The site on this BFN domain-containing protein posed a problem of mixed chemistry. Its strands presented aliphatic and aromatic side chains, while the surrounding loops and helices carried acidic residues, a few basic ones and exposed backbone. A binder had to cover the nonpolar surface while leaving the polar groups solvated or hydrogen bonded.

Target sequence: MQASIDAVRVAGTPEGPVPVVVLAVEGESDVVPIFIGFSEATSIARGLEAEDIGRPLTHDLLLDVMEELGSRIDRIVVTGIEERDDGQGGTYIADIHLQTPRGETIIDARPSDSLALAARTNAAIEITEDVFEDSRDDSEKFDELEDIRNVSGEL

Starting binder, a three-helix minibinder of 63 residues: SNKELFDLLDEVFDRLREASGEDPDFSDLLAEFVEEAPERFGVSPQQARYPAAVFWSIWMKNR

Here is the predicted structure of the unmutated complex.
């Protein structure tokens, strides 16, 4: 299923911010929320805004290295839930589809890193039907949350 | 469903407020919700934390 980054939001709690990336899904009214760390969330938001800070952050550097080696991201796919070794249940996984000088290849990655790279490129964002059915939620809940850029700018 | 999780959060919030006579803090709400949601809806305690954070953020904005 085709998706796009709709927003990067924050649920404020006394124990700290709980960031969420909201994926809009083509042809669907429900969204897919992905809960991630604050640094990953700010990287995604920065990628969407194309901010210039004078030196590359980690995702900017990673993209620069990939481009220097003649590689491009075609698309990323959030493909499912992988069981954790520590027995704390599953986590989402993503596949990064690369074009390289040696041909096409697929790299396993965290959804947060994959989305941060996709935000900086024209790479397509996809999710599987299983991920959508497992994770879909009403978009209205997330529309009430603060945008991460407002929280970061106010500190 | 997420609707049922939010209905439980409303129920837990009201119960804690009535018991103490004041609005509960987030840690009390979360602790009680994380005990009840897994048995009632088959979600993990980890999965329950995210609806609770969303609930709290909306409640604080609209209080």
């Amino acid at each position: 299923m085709q998706a796009s980054i709709d927003a990067v939001r924050v649920a404020g709690t006394p124990e700290g911010p709980v960031p969420v990336v909201v994926l809009a899904v083509e042809g669907e009214s429900d969204v897919v929320p992905i809960f991630i760390g604050f640094s990953e969330a700010t990287s995604i938001a920065r990628g969407l805004e194309a901010e210039d800070i004078g030196r590359p952050l980690t995702h900017d550097l990673l993209l620069d290295v990939m481009e220097e080696l003649g590689s491009r991201i075609d698309r990323i796919v959030v493909t499912g839930i992988e069981e954790r070794d520590d027995g704390q249940g599953g986590t989402y996984i993503a596949d990064i589809h690369l074009q390289t000088p040696r041909g096409e290849t697929i790299i396993d990655a965290r959804p947060s890193d994959s989305l941060a790279l996709a935000a900086r490129t024209n790479a397509a964002i996809e999710i599987t039907e299983d991920v959508f059915e497992d994770s879909r939620d009403d978009s209205e809940k997330f529309d009430e949350l603060e945008d991460i850029r407002n929280v970061s700018g106010e500190l | 469903s997420n609707k049922e999780l939010f209905d439980l959060l409303d129920e837990v919030f009201d119960r804690l407020r009535e018991a103490s006579g004041e609005d509960p803090d987030f840690s009390d709400l979360l602790a009680e919700f994380v005990e009840e949601a897994p048995e009632r809806f088959g979600v993990s305690p980890q999965q329950a934390r995210y609806p609770a954070a969303v609930f709290w953020s909306i409640w604080m904005k609209n209080r």

Initially, helix 1 of the binder lay against target Asp137 and Lys141, helix 2 met the target loop from Thr13 to Glu15, and helix 3 covered target Val18, Phe35 and Phe142. Each variant was made from the incumbent, the best design up to that point, and all mutations were in the binder. All structures and outcomes were computed predictions, assessed at the interface rather than measured.

## Variant 1: Phe6→Trp

Phe6→Trp yielded a binder predicted to grip the target more firmly than the starting design. In helix 1, Phe6 had rested against target Lys141. Tryptophan kept that contact and also reached target Asp137, forming a hydrogen bond. The indole offers both a broader face and an NH donor that phenylalanine lacks, which probably suited this charged patch. The mutation was carried forward.

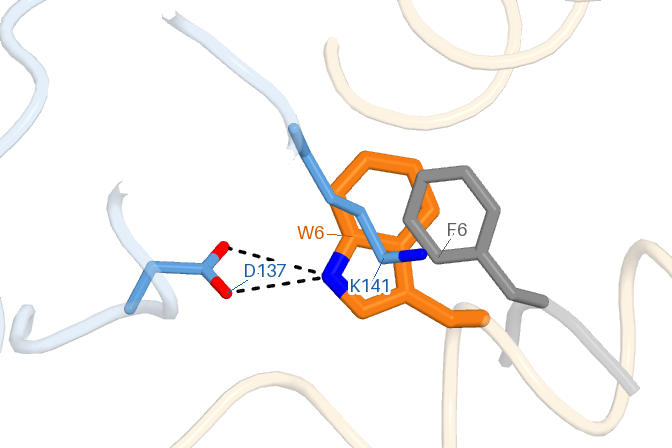
Phe6→Trp beside target Asp137 and Lys141, with the old side chain in gray, the new one in orange and target residues in blue. Each close-up shows one of several predicted models, with close polar atoms joined by dashes; the description keeps to bonds found in a majority of the models.

## Variant 2: Asn62→Ala

In the Asn62→Ala variant, predicted binding was far weaker than in the incumbent. Asn62, at the end of helix 3, had formed a hydrogen bond with target Glu144, which a methyl side chain cannot do. That loss may have mattered, but the variant could not be placed reliably on the target, leaving the explanation uncertain. Asn62 was retained.

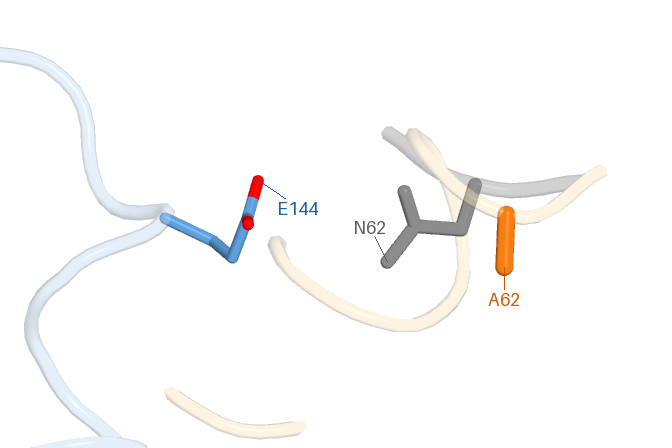
Asn62→Ala with target Glu144.

## Variant 3: Pro51→Tyr

With Pro51→Tyr, the target was expected to be held much more tightly. Pro51, in helix 3, had made no consistent contact, whereas tyrosine lay against target Phe35 and Asp137 and hydrogen bonded to the latter. Binder Trp6 also gained contact with target Phe142, although binder Asn2 lost a hydrogen bond to target Asp137. Added aromatic packing plausibly helped, as might restoring a backbone NH within the helix. This variant became the incumbent.

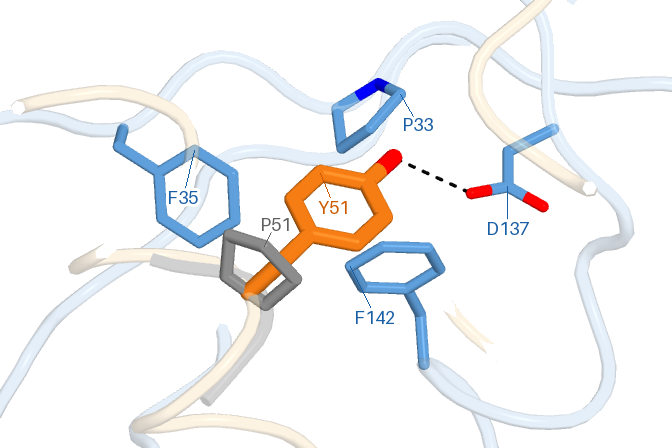
Pro51→Tyr with target Pro33, Phe35, Asp137 and Phe142.

## Variant 4: Phe41→Tyr + Tyr50→Gly

Computed affinity following Phe41→Tyr + Tyr50→Gly turned out higher. Position 41, in helix 2, did not engage the target with either ring. In helix 3, Tyr50 had leaned on target Val18 and Phe35, which glycine only grazed. Elsewhere, binder Asn2 gained contact with target Ser135 and recovered its hydrogen bond to target Asp137, and binder Pro38 met target Gln88. Binder Tyr51 lost its hold on target Asp137, and binder Trp6 left target Phe142.

Removing a bulky ring may have let the binder settle more favorably, but neither mutation was tested alone. Both were carried forward.

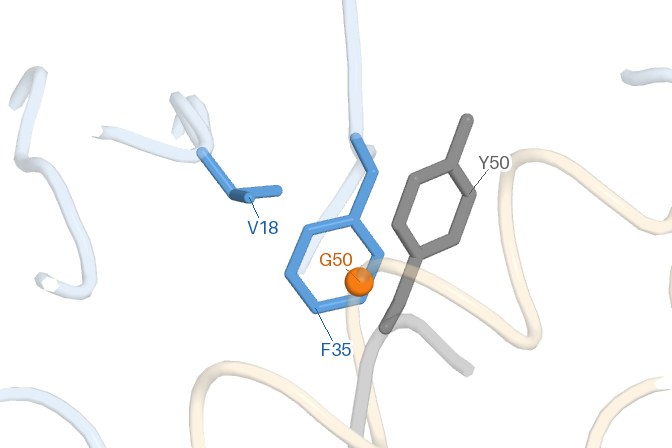
Tyr50→Gly with target Val18 and Phe35.

## Variant 5: Lys3→Arg

Lys3→Arg gave a binder modelled to grip the target less firmly than the incumbent. Neither side chain made a lasting contact from this helix 1 position, and both are positively charged. The contacts did not explain the decline, and Lys3 stayed.

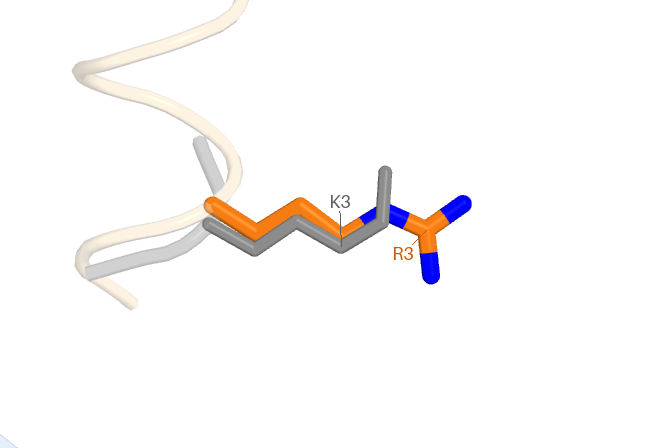
Lys3→Arg, with no target residue close enough to be drawn.

## Variant 6: Ile58→Thr

In the Ile58→Thr variant, predicted binding was about as strong as in the incumbent. Ile58, in helix 3, had touched target Lys141. The smaller, more polar threonine gave up that contact, and binder Pro38 parted from target Gln88. Both interactions therefore appeared to contribute little. The mutation was not adopted.

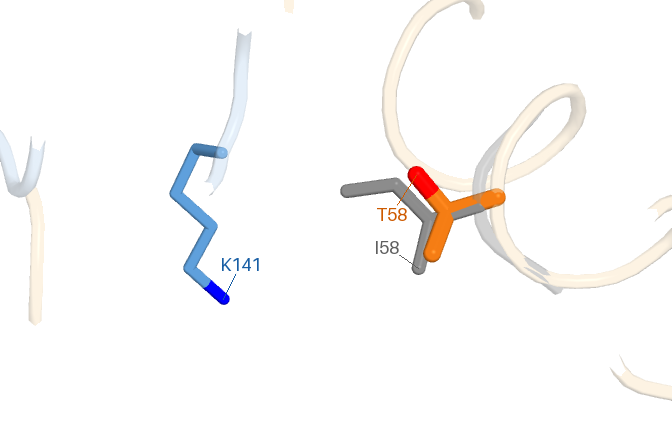
Ile58→Thr with target Lys141.

## Variant 7: Ala53→Val

With Ala53→Val, the target was expected to be held far more weakly. The methyl group of Ala53, in helix 3, had fitted against target Val18, and no dependable binding arrangement emerged with valine. A branched side chain may have been too large for this space, and valine also favors helices less than alanine does. Ala53 was kept.

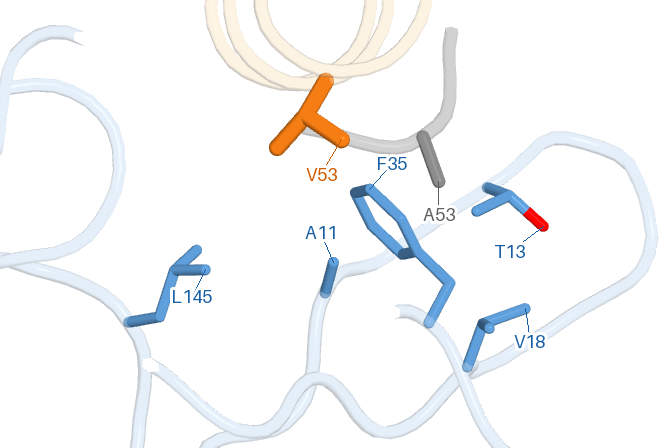
Ala53→Val with target Ala11, Thr13, Val18, Phe35 and Leu145.

## Variant 8: Ser44→Gly

Computed affinity following Ser44→Gly was essentially unchanged. Ser44, in the loop before helix 3, had formed a main-chain hydrogen bond with the backbone of target Gly90. Glycine preserved it, suggesting that the serine hydroxyl was dispensable. Binder Pro38 again lost contact with target Gln88 at no evident cost. The incumbent stood.

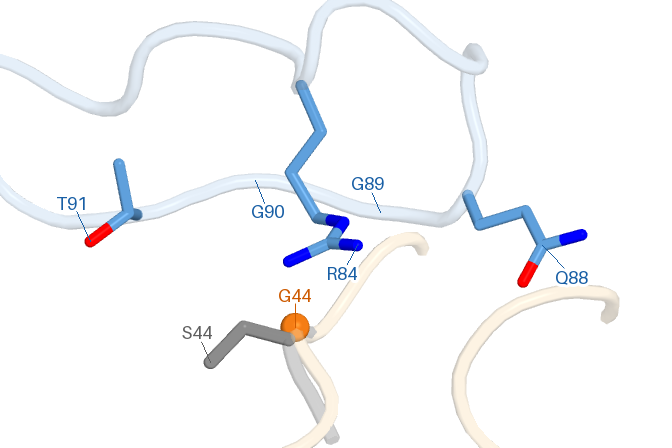
Ser44→Gly with target Arg84, Gln88, Gly89, Gly90 and Thr91.

## Variant 9: Phe26→Leu

Phe26→Leu produced a binder predicted to grip the target much less firmly. From helix 2, the ring of Phe26 had spanned target Thr13, Pro14 and Glu15, of which leucine reached only Thr13. Aromatic faces pack well against proline rings, so hydrophobicity alone was probably insufficient here.

The binder's N-terminus also lost hydrogen bonds, from Ser1 to target Glu133 and from Asn2 to target Arg136 and Asp137. New interactions of binder Tyr51 with target Asp137 and Phe142 did not compensate, and Phe26 was retained.

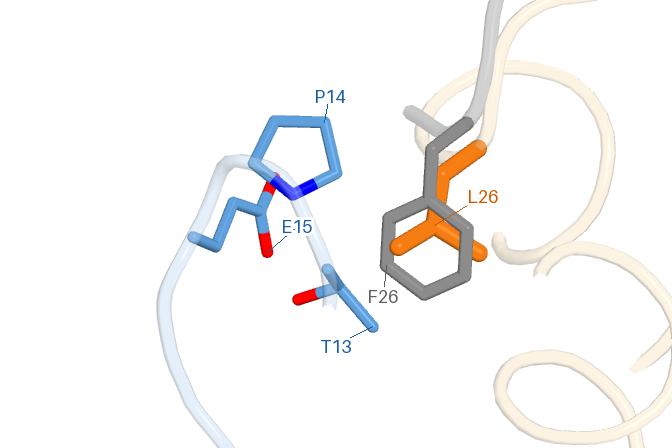
Phe26→Leu with target Thr13, Pro14 and Glu15.

## Variant 10: Asn2→Arg + Lys3→Arg

In the Asn2→Arg + Lys3→Arg variant, modelled binding was far weaker than in the incumbent. Asn2, at the start of helix 1, had hydrogen bonded to target Asp137 and to the backbone of target Ser135 and Arg136. Neither arginine found a stable partner, despite the target's many acidic residues. The binder shifted, separating its Pro38 and Ser44 from target Gln88 and Gly90, respectively.

Loss of the compact asparagine network was a likely cause, although Lys3→Arg had already been unfavorable alone. Neither mutation was kept.

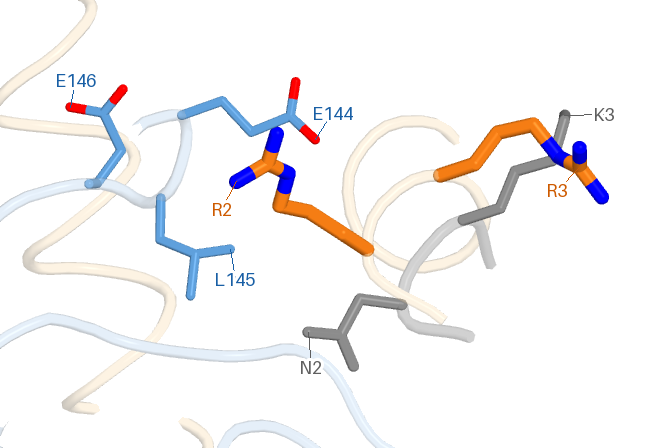
Asn2→Arg + Lys3→Arg, with the old binder laid onto the new pose, near target Glu144, Leu145 and Glu146.

## Variant 11: Glu35→Arg

With Glu35→Arg, the target was expected to be held about equally tightly. Neither residue at this helix 2 position made a persistent contact, so the charge reversal probably lay too far from any partner to matter. The binder kept Glu35.

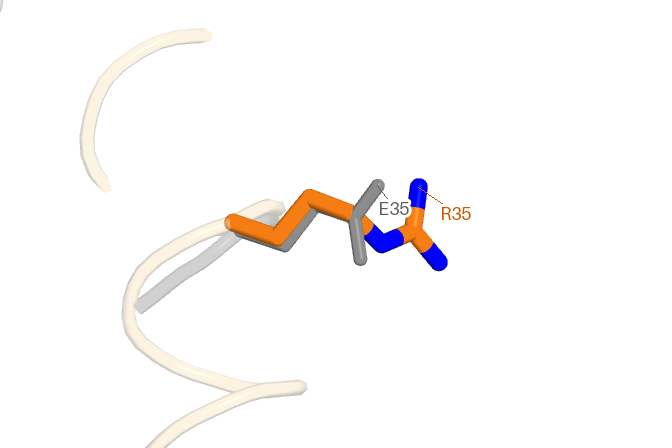
Glu35→Arg, with no target residue near enough to be shown.

## Variant 12: Ala53→Gly + Val54→Ile

Predicted affinity following Ala53→Gly + Val54→Ile turned out much lower. In helix 3, glycine replaced alanine's packing against target Val18 with only glancing contact to target Ala11, Thr13 and Val18. Isoleucine kept valine's contacts with target Phe35 and Phe142 and added target Leu145. Binder Gln46 also reached target Phe35, but binder Asn2 and Pro38 lost target Asp137 and Gln88, respectively.

Glycine may have left a gap or loosened the helix, or the larger isoleucine may have displaced the binder. The effects could not be separated, and both mutations were discarded.

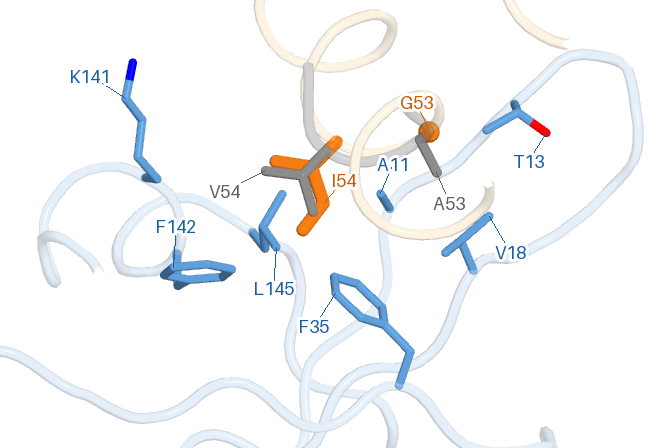
Ala53→Gly + Val54→Ile with target residues including Val18, Phe35, Phe142 and Leu145.

## Variant 13: Leu30→Ile

Leu30→Ile yielded a binder computed to grip the target about as firmly as the incumbent. Leu30, in helix 2, had only brushed target Glu15, and isoleucine lost even that. Such a marginal contact between a hydrocarbon and an acidic residue was presumably worth little. Leu30 remained.

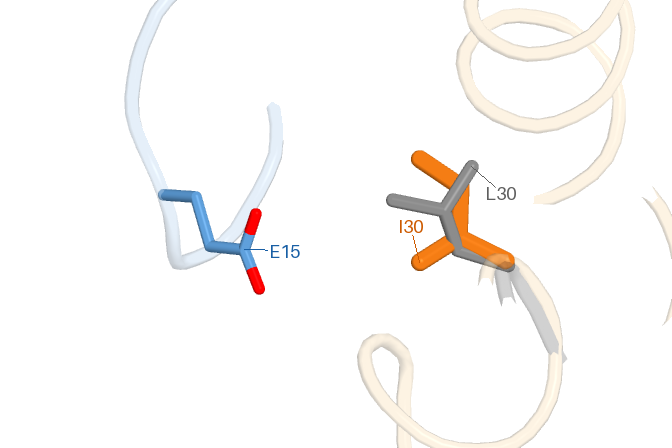
Leu30→Ile with target Glu15.

## Variant 14: Ser1→Gln + Asn2→Glu

In the Ser1→Gln + Asn2→Glu variant, predicted binding was far weaker than in the incumbent. Ser1 had rested against target Arg136 and shared a backbone hydrogen bond with target Glu133, while Asn2 had engaged target Ser135 through Asp137. Neither replacement maintained contact, and binder Gly42 and Ser44 lost their backbone hydrogen bonds to target Gly90. Binder Pro38 also left target Gln88.

Glutamate lacks asparagine's side-chain donor and could have been repelled by target Asp137, although the change at position 1 may also have contributed. The pair was rejected.

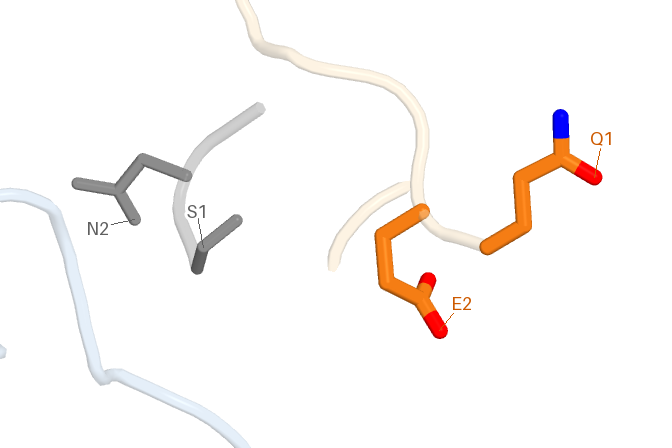
Ser1→Gln + Asn2→Glu, with the old binder laid onto the new pose and no target residue close enough to be drawn.

## Variant 15: Ser44→Phe

With Ser44→Phe, the target was expected to be held more weakly. The ring settled against target Ile81 and Gly90, but the backbone hydrogen bond from this loop position to Gly90 disappeared. Binder Asn2 lost target Asp137, and binder Pro38 lost target Gln88. Binder Lys3 now touched target Asp137 and formed a salt bridge with target Asp30, while approaching the like charge of target Arg136.

Since serine and glycine both supported the loop hydrogen bond, bulk probably disturbed the close approach of the backbones. Ser44 was retained.

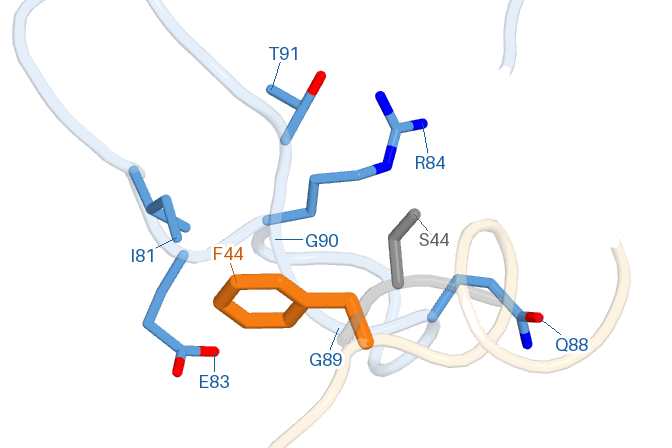
Ser44→Phe with target residues including Ile81, Gln88, Gly89 and Gly90.

## Variant 16: Gly50→Ser

Computed affinity following Gly50→Ser turned out lower. Where glycine in helix 3 had only skimmed target Val18 and Phe35, serine pressed against Phe35. Binder Trp6, Ser44 and Tyr51 gained interactions with target Phe142, Gly89 and Asp137, respectively, but binder Asn2 lost its hydrogen bonds to target Ser135 and Asp137.

This partly reversed the rearrangement in variant 4, suggesting that even a small side chain at position 50 altered the binder's seating at the expense of its N-terminus. Gly50 was kept.

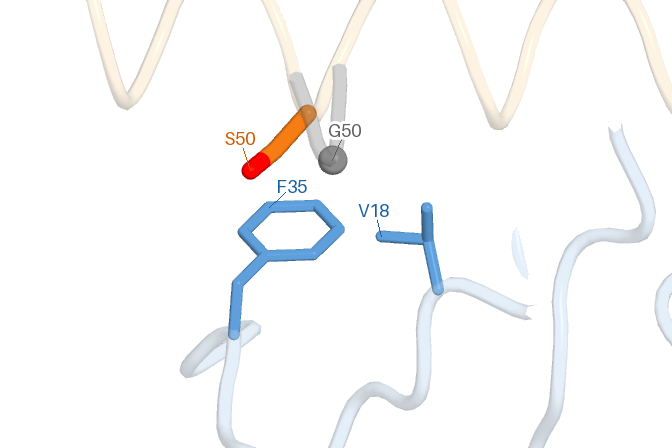
Gly50→Ser with target Val18 and Phe35.

## The final design

The best design was variant 4, carrying Phe6→Trp + Phe41→Tyr + Tyr50→Gly + Pro51→Tyr. It was predicted to bind far more strongly than the starting design, and its interface was modelled with confidence.

Final sequence: SNKELWDLLDEVFDRLREASGEDPDFSDLLAEFVEEAPERYGVSPQQARGYAAVFWSIWMKNR

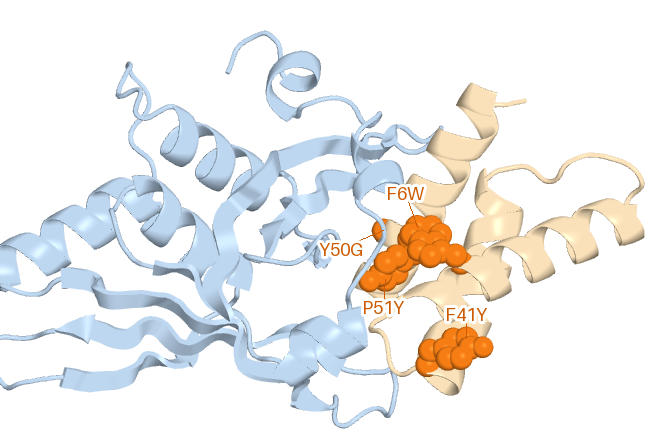
The whole final complex, with the target in pale blue, the binder in pale orange and side chains that differ from the start as orange spheres.

## What the predictions favored

On the target's nonpolar surfaces, the predictions favored aromatic binder residues, with Phe26 across the target loop around Pro14 and Tyr51 against target Phe35. Nearby they favored small ones, glycine at binder position 50 and alanine at 53 over target Val18. Binder Val54 covered target Phe35 and Phe142 but was never varied alone. Binder Gln47, Trp56 and Ser57 also contacted the target but went untested.

At the polar margins, the predictions favored well-placed hydrogen bonds. Binder Trp6 supplied an aromatic donor to target Asp137, the short, neutral side chains of binder Ser1 and Asn2 lay along target Ser135 to Asp137, and a small residue at binder position 44 allowed backbone pairing with target Gly90. Asparagine was strongly preferred to alanine at binder position 62, although its hydrogen bond was not among the final contacts. Binder positions 30, 35 and 58 tolerated the substitutions tried.

The changes to avoid in the binder, on these predictions, were loss of the ring at 26, added bulk at 44, 50 or 53, arginine at 3 and, on the evidence of paired mutations only, long charged residues at 2 or glycine at 53 together with isoleucine at 54.